# Mutating a nanobody against a biotin carboxyl carrier protein

The target is the biotin carboxyl carrier protein subunit of acetyl-CoA carboxylase from Actinomycetes, or possibly one domain of it. The binder is a nanobody of 119 residues.

Target sequence: MNSHPTQIRAEMVANVLSISVSVGEVIANGDILLLLESMKMEIPVLSEISGTVVEIAVSPGDVIQEGDLLIRLEAKV

Starting nanobody: QVKLQESGGGLVQPGESLTLSCAVSVRISLFFALGWYRQAPGKQREMVASISTDGDTEYLDSVKGRFTVSRDNTKNTVKLQMNSLKPEDTAIYYCNAHLDNPYVSRDYWGQGTQVTVSS

Here is the predicted structure of the unmutated complex.
């Protein structure tokens, strides 16, 4: 169970295809943050909150495992 | 970031045709399904037509043979060709994109476009 919507973490083994946002970017609930590839499927990963991107912990080409931090957000008050 | 914008609605006479178009701000190949819903005053929103990433289509029974849904992945658009329009087709028509992946199942909606078929 992910109880921290400000911490976007991998939910499965995947490759990072692309990063759709930049540090400092304002994003809304439902915005695409990055694209992953798993089992040859493209998987958009969305924000569940409105806020600002404060950290991008991965790069395109990275292999990530369940639990790895991908992107950290700061919530809008 | 994900925006759906409908166009092509209007006032028409029975038997006439309209083409609705939906411009999508991201690659439509990312969605499990895209389609059109409608809502008439006092009624629940209902699915009119749906098209999957594989090109499989599904239609409300009352519009089969009259309406055709299509998509253009290059232009990121979804269209609804509406032929032989009837007064009962009068409604606000909404574009929908359905995302379904291991992380989330979510619908995105446009603001709607009015279609009015005079009686």
């Amino acid at each position: 169970m992910n109880s921290h919507p400000t911490q976007i973490r991998a939910e499965m083994v995947a490759n990072v295809l692309s990063i759709s946002v930049s540090v400092g970017e304002v994003i809304a609930n439902g915005d695409i943050l990055l694209l992953l590839e798993s089992m040859k499927m493209e998987i958009p990963v969305l924000s569940e909150i409105s806020g600002t991107v404060v950290e991008i912990a991965v790069s395109p080409g990275d292999v990530i495992q369940e639990g790895d931090l991908l992107i950290r957000l700061e919530a809008k008050v | 970031q994900v925006k759906l914008q409908e166009s092509g609605g209007g006032l028409v006479q029975p038997g006439e045709s309209l083409t609705l178009s939906c411009a999508v701000s991201v690659r439509i190949s990312l969605f499990f399904a895209l389609g059109w819903y409608r809502q008439a005053p006092g009624k629940q929103r209902e699915m009119v037509a749906s098209i999957s990433t594989d090109g499989d289509t599904e239609y409300l029974d009352s519009v089969k043979g009259r309406f055709t849904v299509s998509r253009d992945n290059t232009k990121n658009t979804v269209k609804l060709q509406m032929n032989s329009l009837k007064p009962e087709d009068t409604a606000i028509y909404y574009c929908n994109a359905h995302l379904d992946n291991p992380y989330v199942s979510r619908d995105y909606w446009g603001q709607g476009t009015q279609v009015t078929v005079s009686s």

The site centers on a largely hydrophobic target strand running from Glu42 to Leu46, with Leu35 and Leu36 alongside. Target loops add Glu11, Met12 and the stretch from Asn29 to Ile32. The nanobody meets this surface mainly through its third complementarity-determining region (CDR3), with further contacts from CDR1 and the N-terminal framework. Residues are numbered sequentially along each chain, not by an antibody scheme.

All structures and effects on binding described here are computed predictions, not laboratory measurements. Each step mutates the incumbent, the best design so far, and is judged against it.

## Step 1: Y103E

Tyr103 in CDR3 hydrogen-bonds to the backbone of target Glu11 and lies against Glu11, Leu36, Ile43 and Val45. Replacing it with glutamate is predicted to destabilize the complex. Glu103 touches only target Glu11 and Met12, bringing its negative charge near that of Glu11. Repulsion and lost hydrophobic contact probably both contribute, and the starting design remains the incumbent.

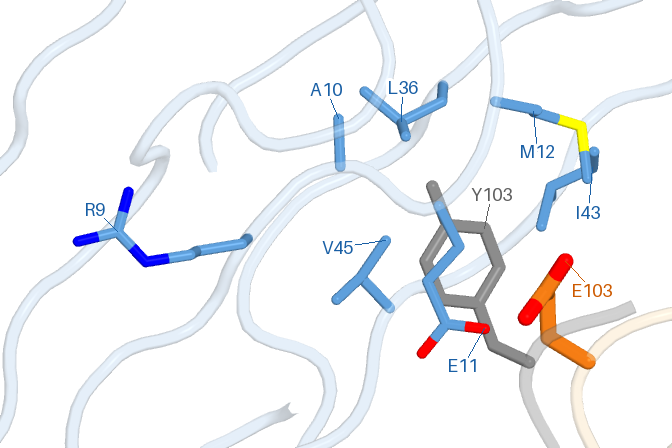
Y103E near target Glu11, Met12, Leu36, Ile43 and Val45, with the old side chain in gray, the new one in orange and target residues in blue. In every panel, a dashed line is a polar contact in that particular model; the text goes by what most predictions agree on, which may be fewer bonds.

## Step 2: N101Q

Asn101 in CDR3 rests on target Ile43 and hydrogen-bonds to the backbone of Pro44. Glutamine keeps the amide but adds a methylene group. The mutation is predicted to be severely damaging, and the nanobody can no longer be placed reliably. A bond to backbone demands precise geometry, which the longer side chain may be unable to meet.

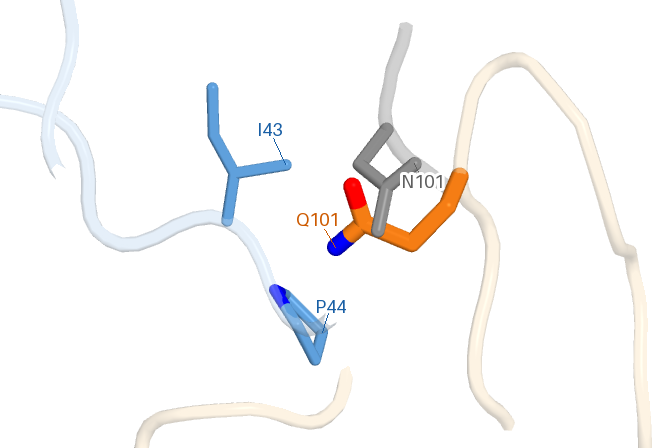
N101Q beside target Ile43 and Pro44.

## Step 3: R106G

Glycine removes the side chain of CDR3 residue Arg106, which hydrogen-bonds to target Asn29. Strong destabilization is predicted, with no dependable binding geometry. The loss of all side-chain contact may be responsible, as may the flexibility that glycine brings to the loop.

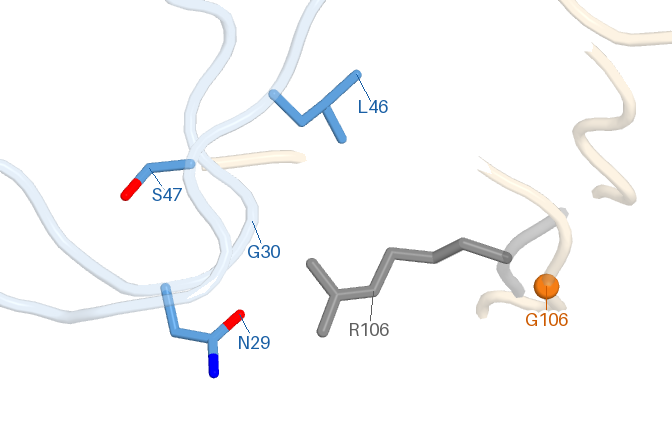
R106G with target Asn29, Gly30, Leu46 and Ser47.

## Step 4: N101F

Phenylalanine takes the place of the nanobody's Asn101, the amide that touches target Ile43 and bonds to the Pro44 backbone. This is predicted to destabilize the complex greatly, and the binding mode becomes uncertain. The ring cannot make that hydrogen bond and is probably too bulky so close to the strand.

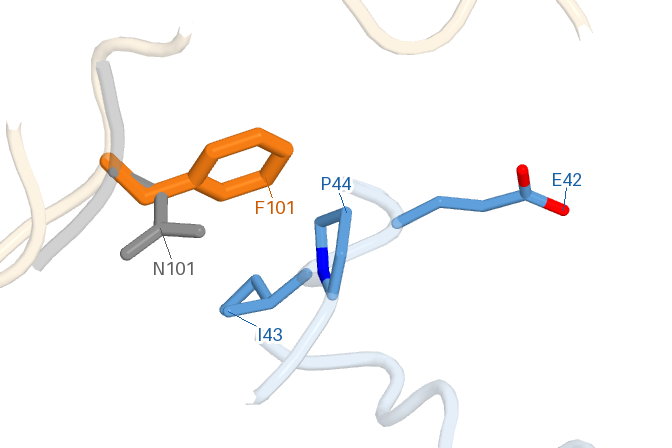
N101F laid onto the incumbent's pose, next to target Glu42, Ile43 and Pro44.

## Step 5: L30V

Leu30 in CDR1 covers target Leu35 and Pro44. Valine is also hydrophobic, but is shorter and branches nearer the backbone. The exchange is predicted to be highly damaging and leaves no trustworthy pose to inspect. One plausible reading is that valine cannot reach this hydrophobic patch.

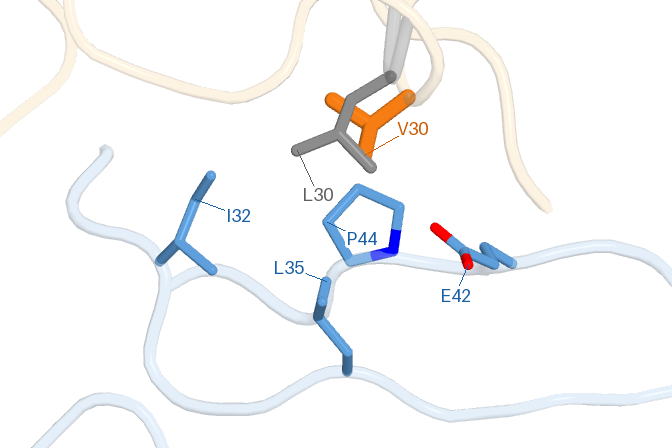
L30V facing target Ile32, Leu35, Glu42 and Pro44.

## Step 6: Y103K

Lysine replaces the nanobody's Tyr103, which bonds to the backbone of target Glu11 and contacts Leu36, Ile43 and Val45. The mutation is predicted to be damaging, and new contacts cannot be assigned with confidence. Although a positive charge could complement Glu11, it apparently does not make up for the ring and hydroxyl.

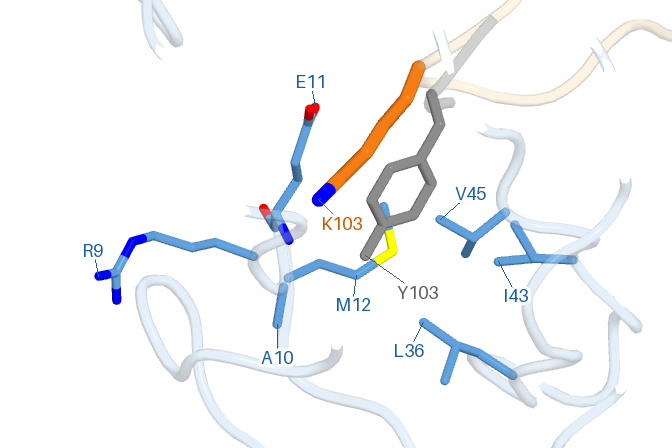
Y103K superimposed on the incumbent's pose, among target Glu11, Leu36, Ile43 and Val45.

## Step 7: R27F

Arg27 in CDR1 forms a salt bridge with target Glu42. Substituting phenylalanine is predicted to destabilize the complex. Phe27 makes no consistent contact with the target, even with Leu35 in the neighborhood, so the ion pair seems to be given up for nothing in return.

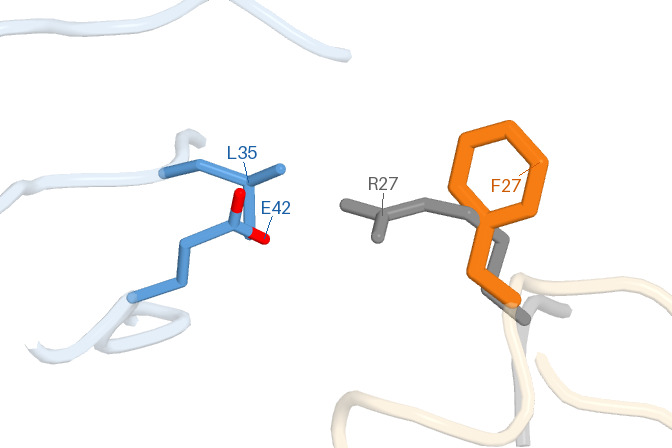
R27F with target Leu35 and Glu42.

## Step 8: N101G

This mutation strips nanobody Asn101 of the side chain that meets target Ile43 and the Pro44 backbone. It is predicted to be damaging, though less so than glutamine or phenylalanine. The pose is again uncertain. Together the variants suggest that losing asparagine's interactions is costly, and that a larger replacement adds crowding.

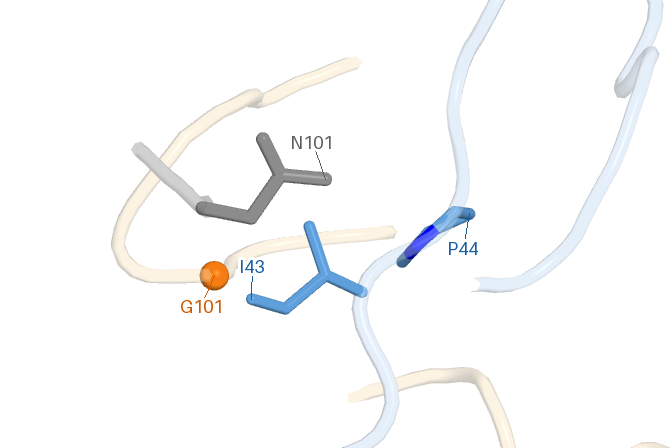
N101G next to target Ile43 and Pro44.

## Step 9: Y103P

Proline is substituted for Tyr103, the CDR3 residue spanning target Glu11, Leu36, Ile43 and Val45. The complex is predicted to be greatly destabilized, and no convincing arrangement of the two proteins emerges. Besides removing the aromatic side chain, proline restricts the backbone and may distort the loop, which would explain why it fares worse than glutamate or lysine.

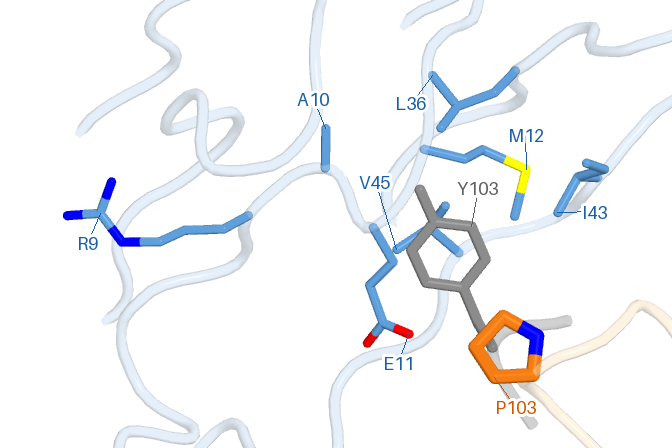
Y103P placed on the incumbent's pose, near target Glu11, Leu36, Ile43 and Val45.

## Step 10: R27Y

Nanobody Arg27, the ionic partner of target Glu42, becomes tyrosine, whose hydroxyl could in principle bond to a carboxylate. The change is predicted to be damaging. Tyr27 finds no lasting partner on the target, suggesting that a neutral hydroxyl is a poor substitute for a positive charge here.

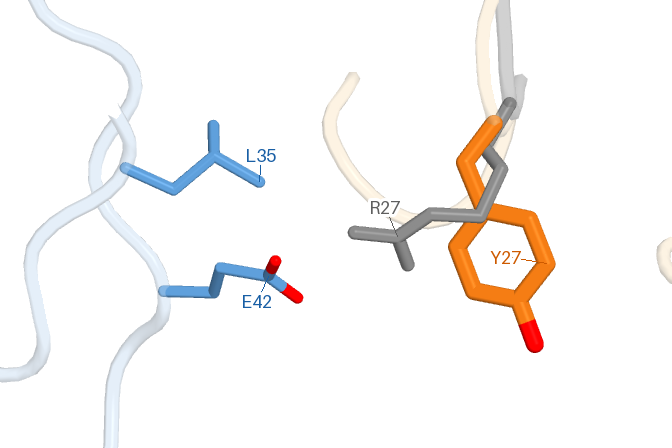
R27Y alongside target Leu35 and Glu42.

## Step 11: R106Y

Tyrosine replaces Arg106, the CDR3 residue hydrogen-bonded to target Asn29. The mutation is predicted to stabilize the complex, and the R106Y variant becomes the incumbent.

Tyr106 lies against target Gly30 and Leu46. The bond to Asn29 disappears, as does a backbone hydrogen bond from nanobody Gln1 to target Asp31. A flat ring suits the exposed backbone of a glycine and the hydrocarbon of a leucine, and this packing probably outweighs the polar losses.

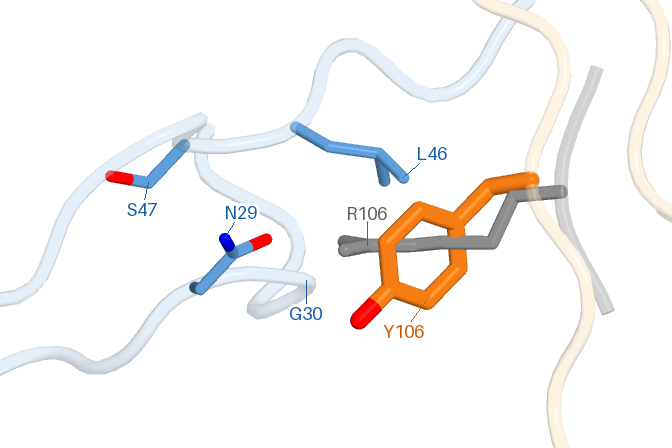
R106Y with target Asn29, Gly30, Leu46 and Ser47.

## Step 12: R27Y

With Tyr106 in place, tyrosine is tried again at nanobody position 27, where arginine still pairs with target Glu42. Destabilization is once more predicted, and the ring again fails to engage the target steadily. The value of the salt bridge appears to survive the change in CDR3.

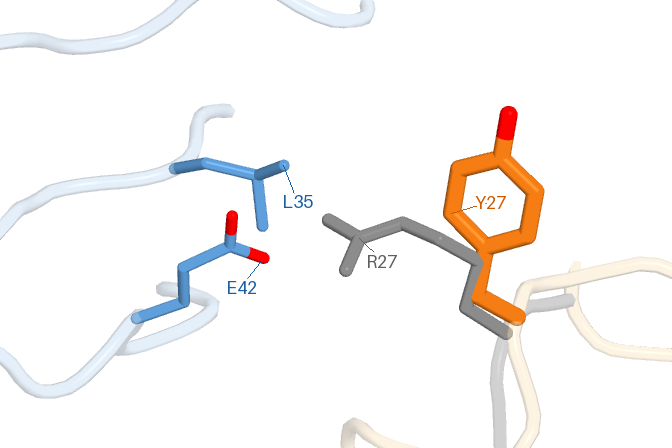
R27Y in the R106Y background, near target Leu35 and Glu42.

## Step 13: L30F

In the incumbent, CDR1 residue Leu30 touches target Pro44 but no longer Leu35. Enlarging it to phenylalanine is predicted to be advantageous, making L30F/R106Y the incumbent.

Phe30 contacts both Leu35 and Pro44. CDR3 gains as well: Val104 meets target Glu48, Tyr106 hydrogen-bonds to target Asn29, and Tyr108 settles against target Gly30. Taken with the valine result, this suggests that a larger hydrophobic group fills the patch better and may help seat the neighboring loop.

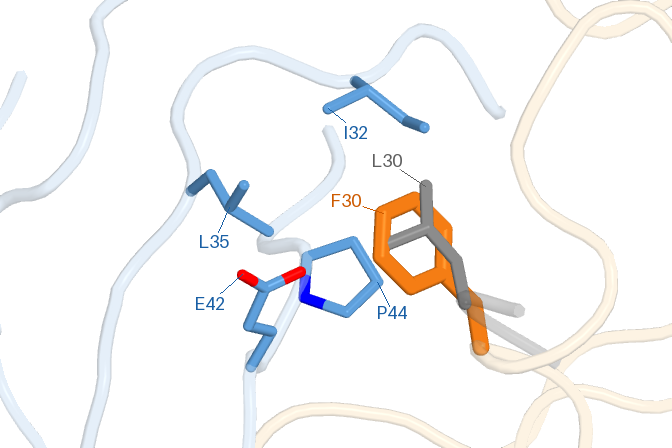
L30F facing target Ile32, Leu35, Glu42 and Pro44.

## Step 14: R27I

Isoleucine, branched and nonpolar, replaces the nanobody's Arg27 opposite its salt-bridge partner, target Glu42. The mutation is predicted to be severely damaging. Like the aromatic replacements, Ile27 holds no persistent contact, which again points to the missing charge. The contacts do not explain why this penalty is larger.

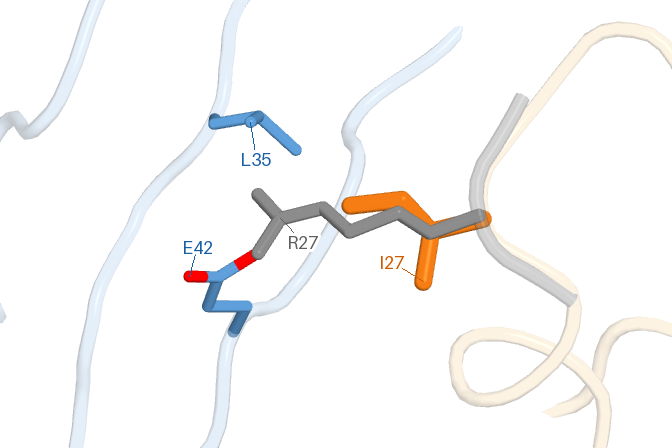
R27I with target Leu35 and Glu42.

## Step 15: Y108R

Tyr108 in CDR3 leans on target Gly30 and hydrogen-bonds to its backbone. Arginine, another hydrogen-bond donor, is predicted to destabilize the complex strongly, leaving the nanobody's placement in doubt. A flexible, charged chain probably cannot reproduce the way a rigid ring both covers the loop and positions a polar group.

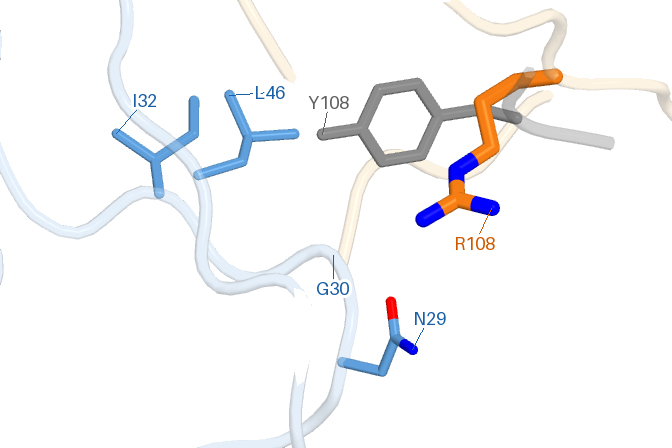
Y108R near target Asn29, Gly30, Ile32 and Leu46.

## Step 16: Y108H

Histidine offers a smaller polar ring where nanobody Tyr108 touches and bonds to target Gly30. The substitution is predicted to be damaging. His108 keeps the bond to the Gly30 backbone but loses the packing, while nanobody Tyr106 gains a bond to the backbone of target Asn29. Hydrogen bonding alone thus seems insufficient to replace the larger ring.

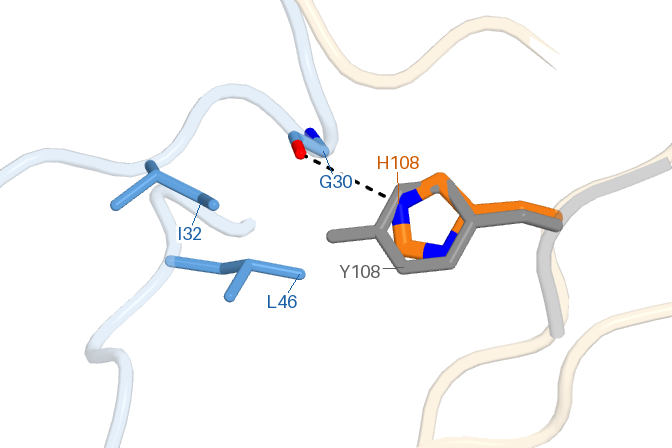
Y108H beside target Gly30, Ile32 and Leu46.

## Step 17: Y106M

The nanobody's Tyr106 now bonds to target Asn29 and covers Gly30 and Leu46. Changing it to methionine is predicted to be highly damaging, and the resulting pose is too uncertain to interpret. Hydrophobicity is evidently not the whole requirement; the flat ring, the hydroxyl or both are likely to matter.

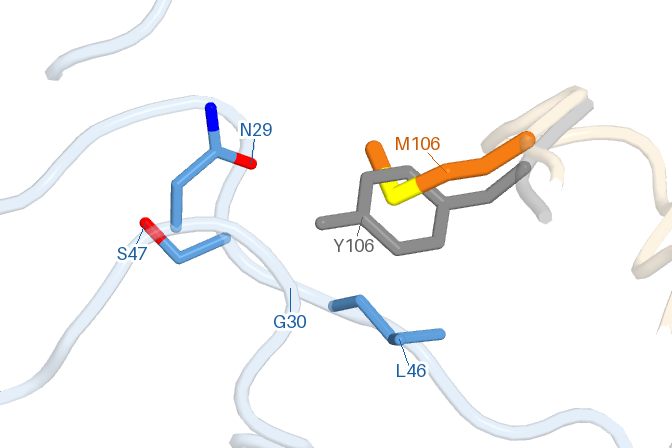
Y106M among target Asn29, Gly30, Leu46 and Ser47.

## Step 18: R27K

Lysine replaces CDR1 residue Arg27, presenting an ammonium group where guanidinium pairs with target Glu42. This is predicted to stabilize the complex, so R27K/L30F/R106Y becomes the incumbent. Lys27 retains the salt bridge that every uncharged replacement loses. Its shorter side chain may fit the gap better, but the contacts do not show why it surpasses arginine.

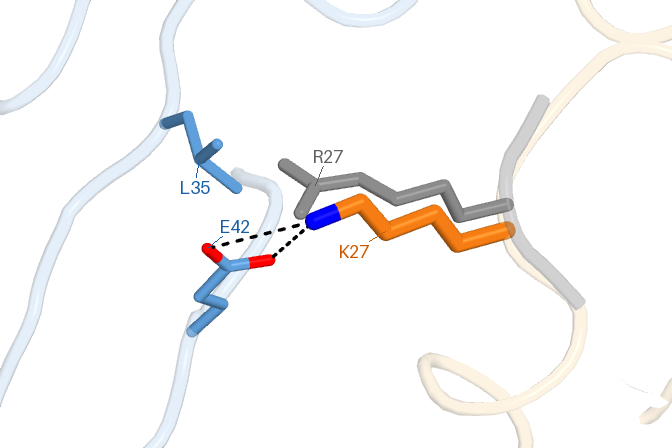
R27K alongside target Leu35 and Glu42.

## Step 19: Y108L

In this incumbent, nanobody Tyr108 bonds to the backbone of target Gly30 and contacts both Gly30 and Leu46. Leucine in its place is predicted to destabilize the complex greatly. Leu108 has no stable contact with the target, although nanobody Pro102 now touches target Glu11. Leucine lacks a hydrogen-bonding group and probably also the reach to use this surface.

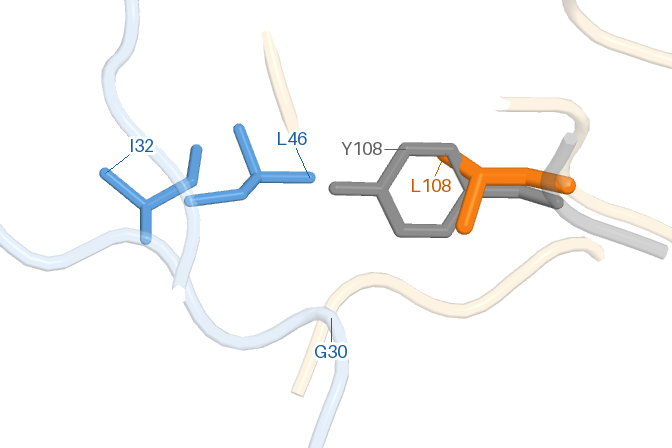
Y108L with target Gly30, Ile32 and Leu46.

## The final design

The best design is R27K/L30F/R106Y. Its complex is predicted to be far more stable than that of the starting nanobody, although confidence in the modelled interface is only moderate.

Final nanobody: QVKLQESGGGLVQPGESLTLSCAVSVKISFFFALGWYRQAPGKQREMVASISTDGDTEYLDSVKGRFTVSRDNTKNTVKLQMNSLKPEDTAIYYCNAHLDNPYVSYDYWGQGTQVTVSS

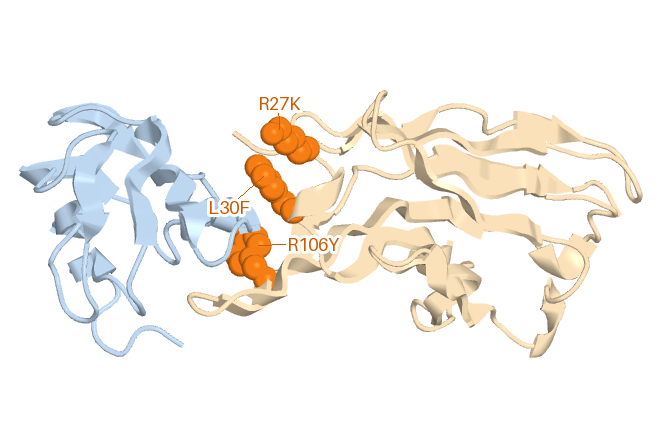
The final complex, with the target in pale blue, the nanobody in pale orange and the R27K/L30F/R106Y side chains as orange spheres.

## What this target wants from a binder

The predictions favor a binder that covers the target's hydrophobic strands while hydrogen-bonding to exposed backbone. In CDR3, position 101 calls for the short amide of asparagine, directed at the backbone of target Pro44. Tyrosine is preferred at 103, where it links the target's Glu11 backbone to Leu36, Ile43 and Val45, and at 106 and 108, where the rings cover target Gly30 and Leu46 and bond to the Asn29–Gly30 loop.

In CDR1, the predictions favor a large hydrophobic residue at 30, with phenylalanine spanning target Leu35 and Pro44, and a positive charge at 27, preferably lysine, opposite target Glu42. Nanobody Val2, Leu99, Pro102 and Val104 complete the modelled interface, but their preferences are untested.

The predictions disfavor uncharged residues at 27, a shorter side chain at 30, and either enlarging or removing the side chain at 101. They also argue against charge or proline at 103, non-aromatic residues at 106 and 108, and the smaller histidine ring at 108.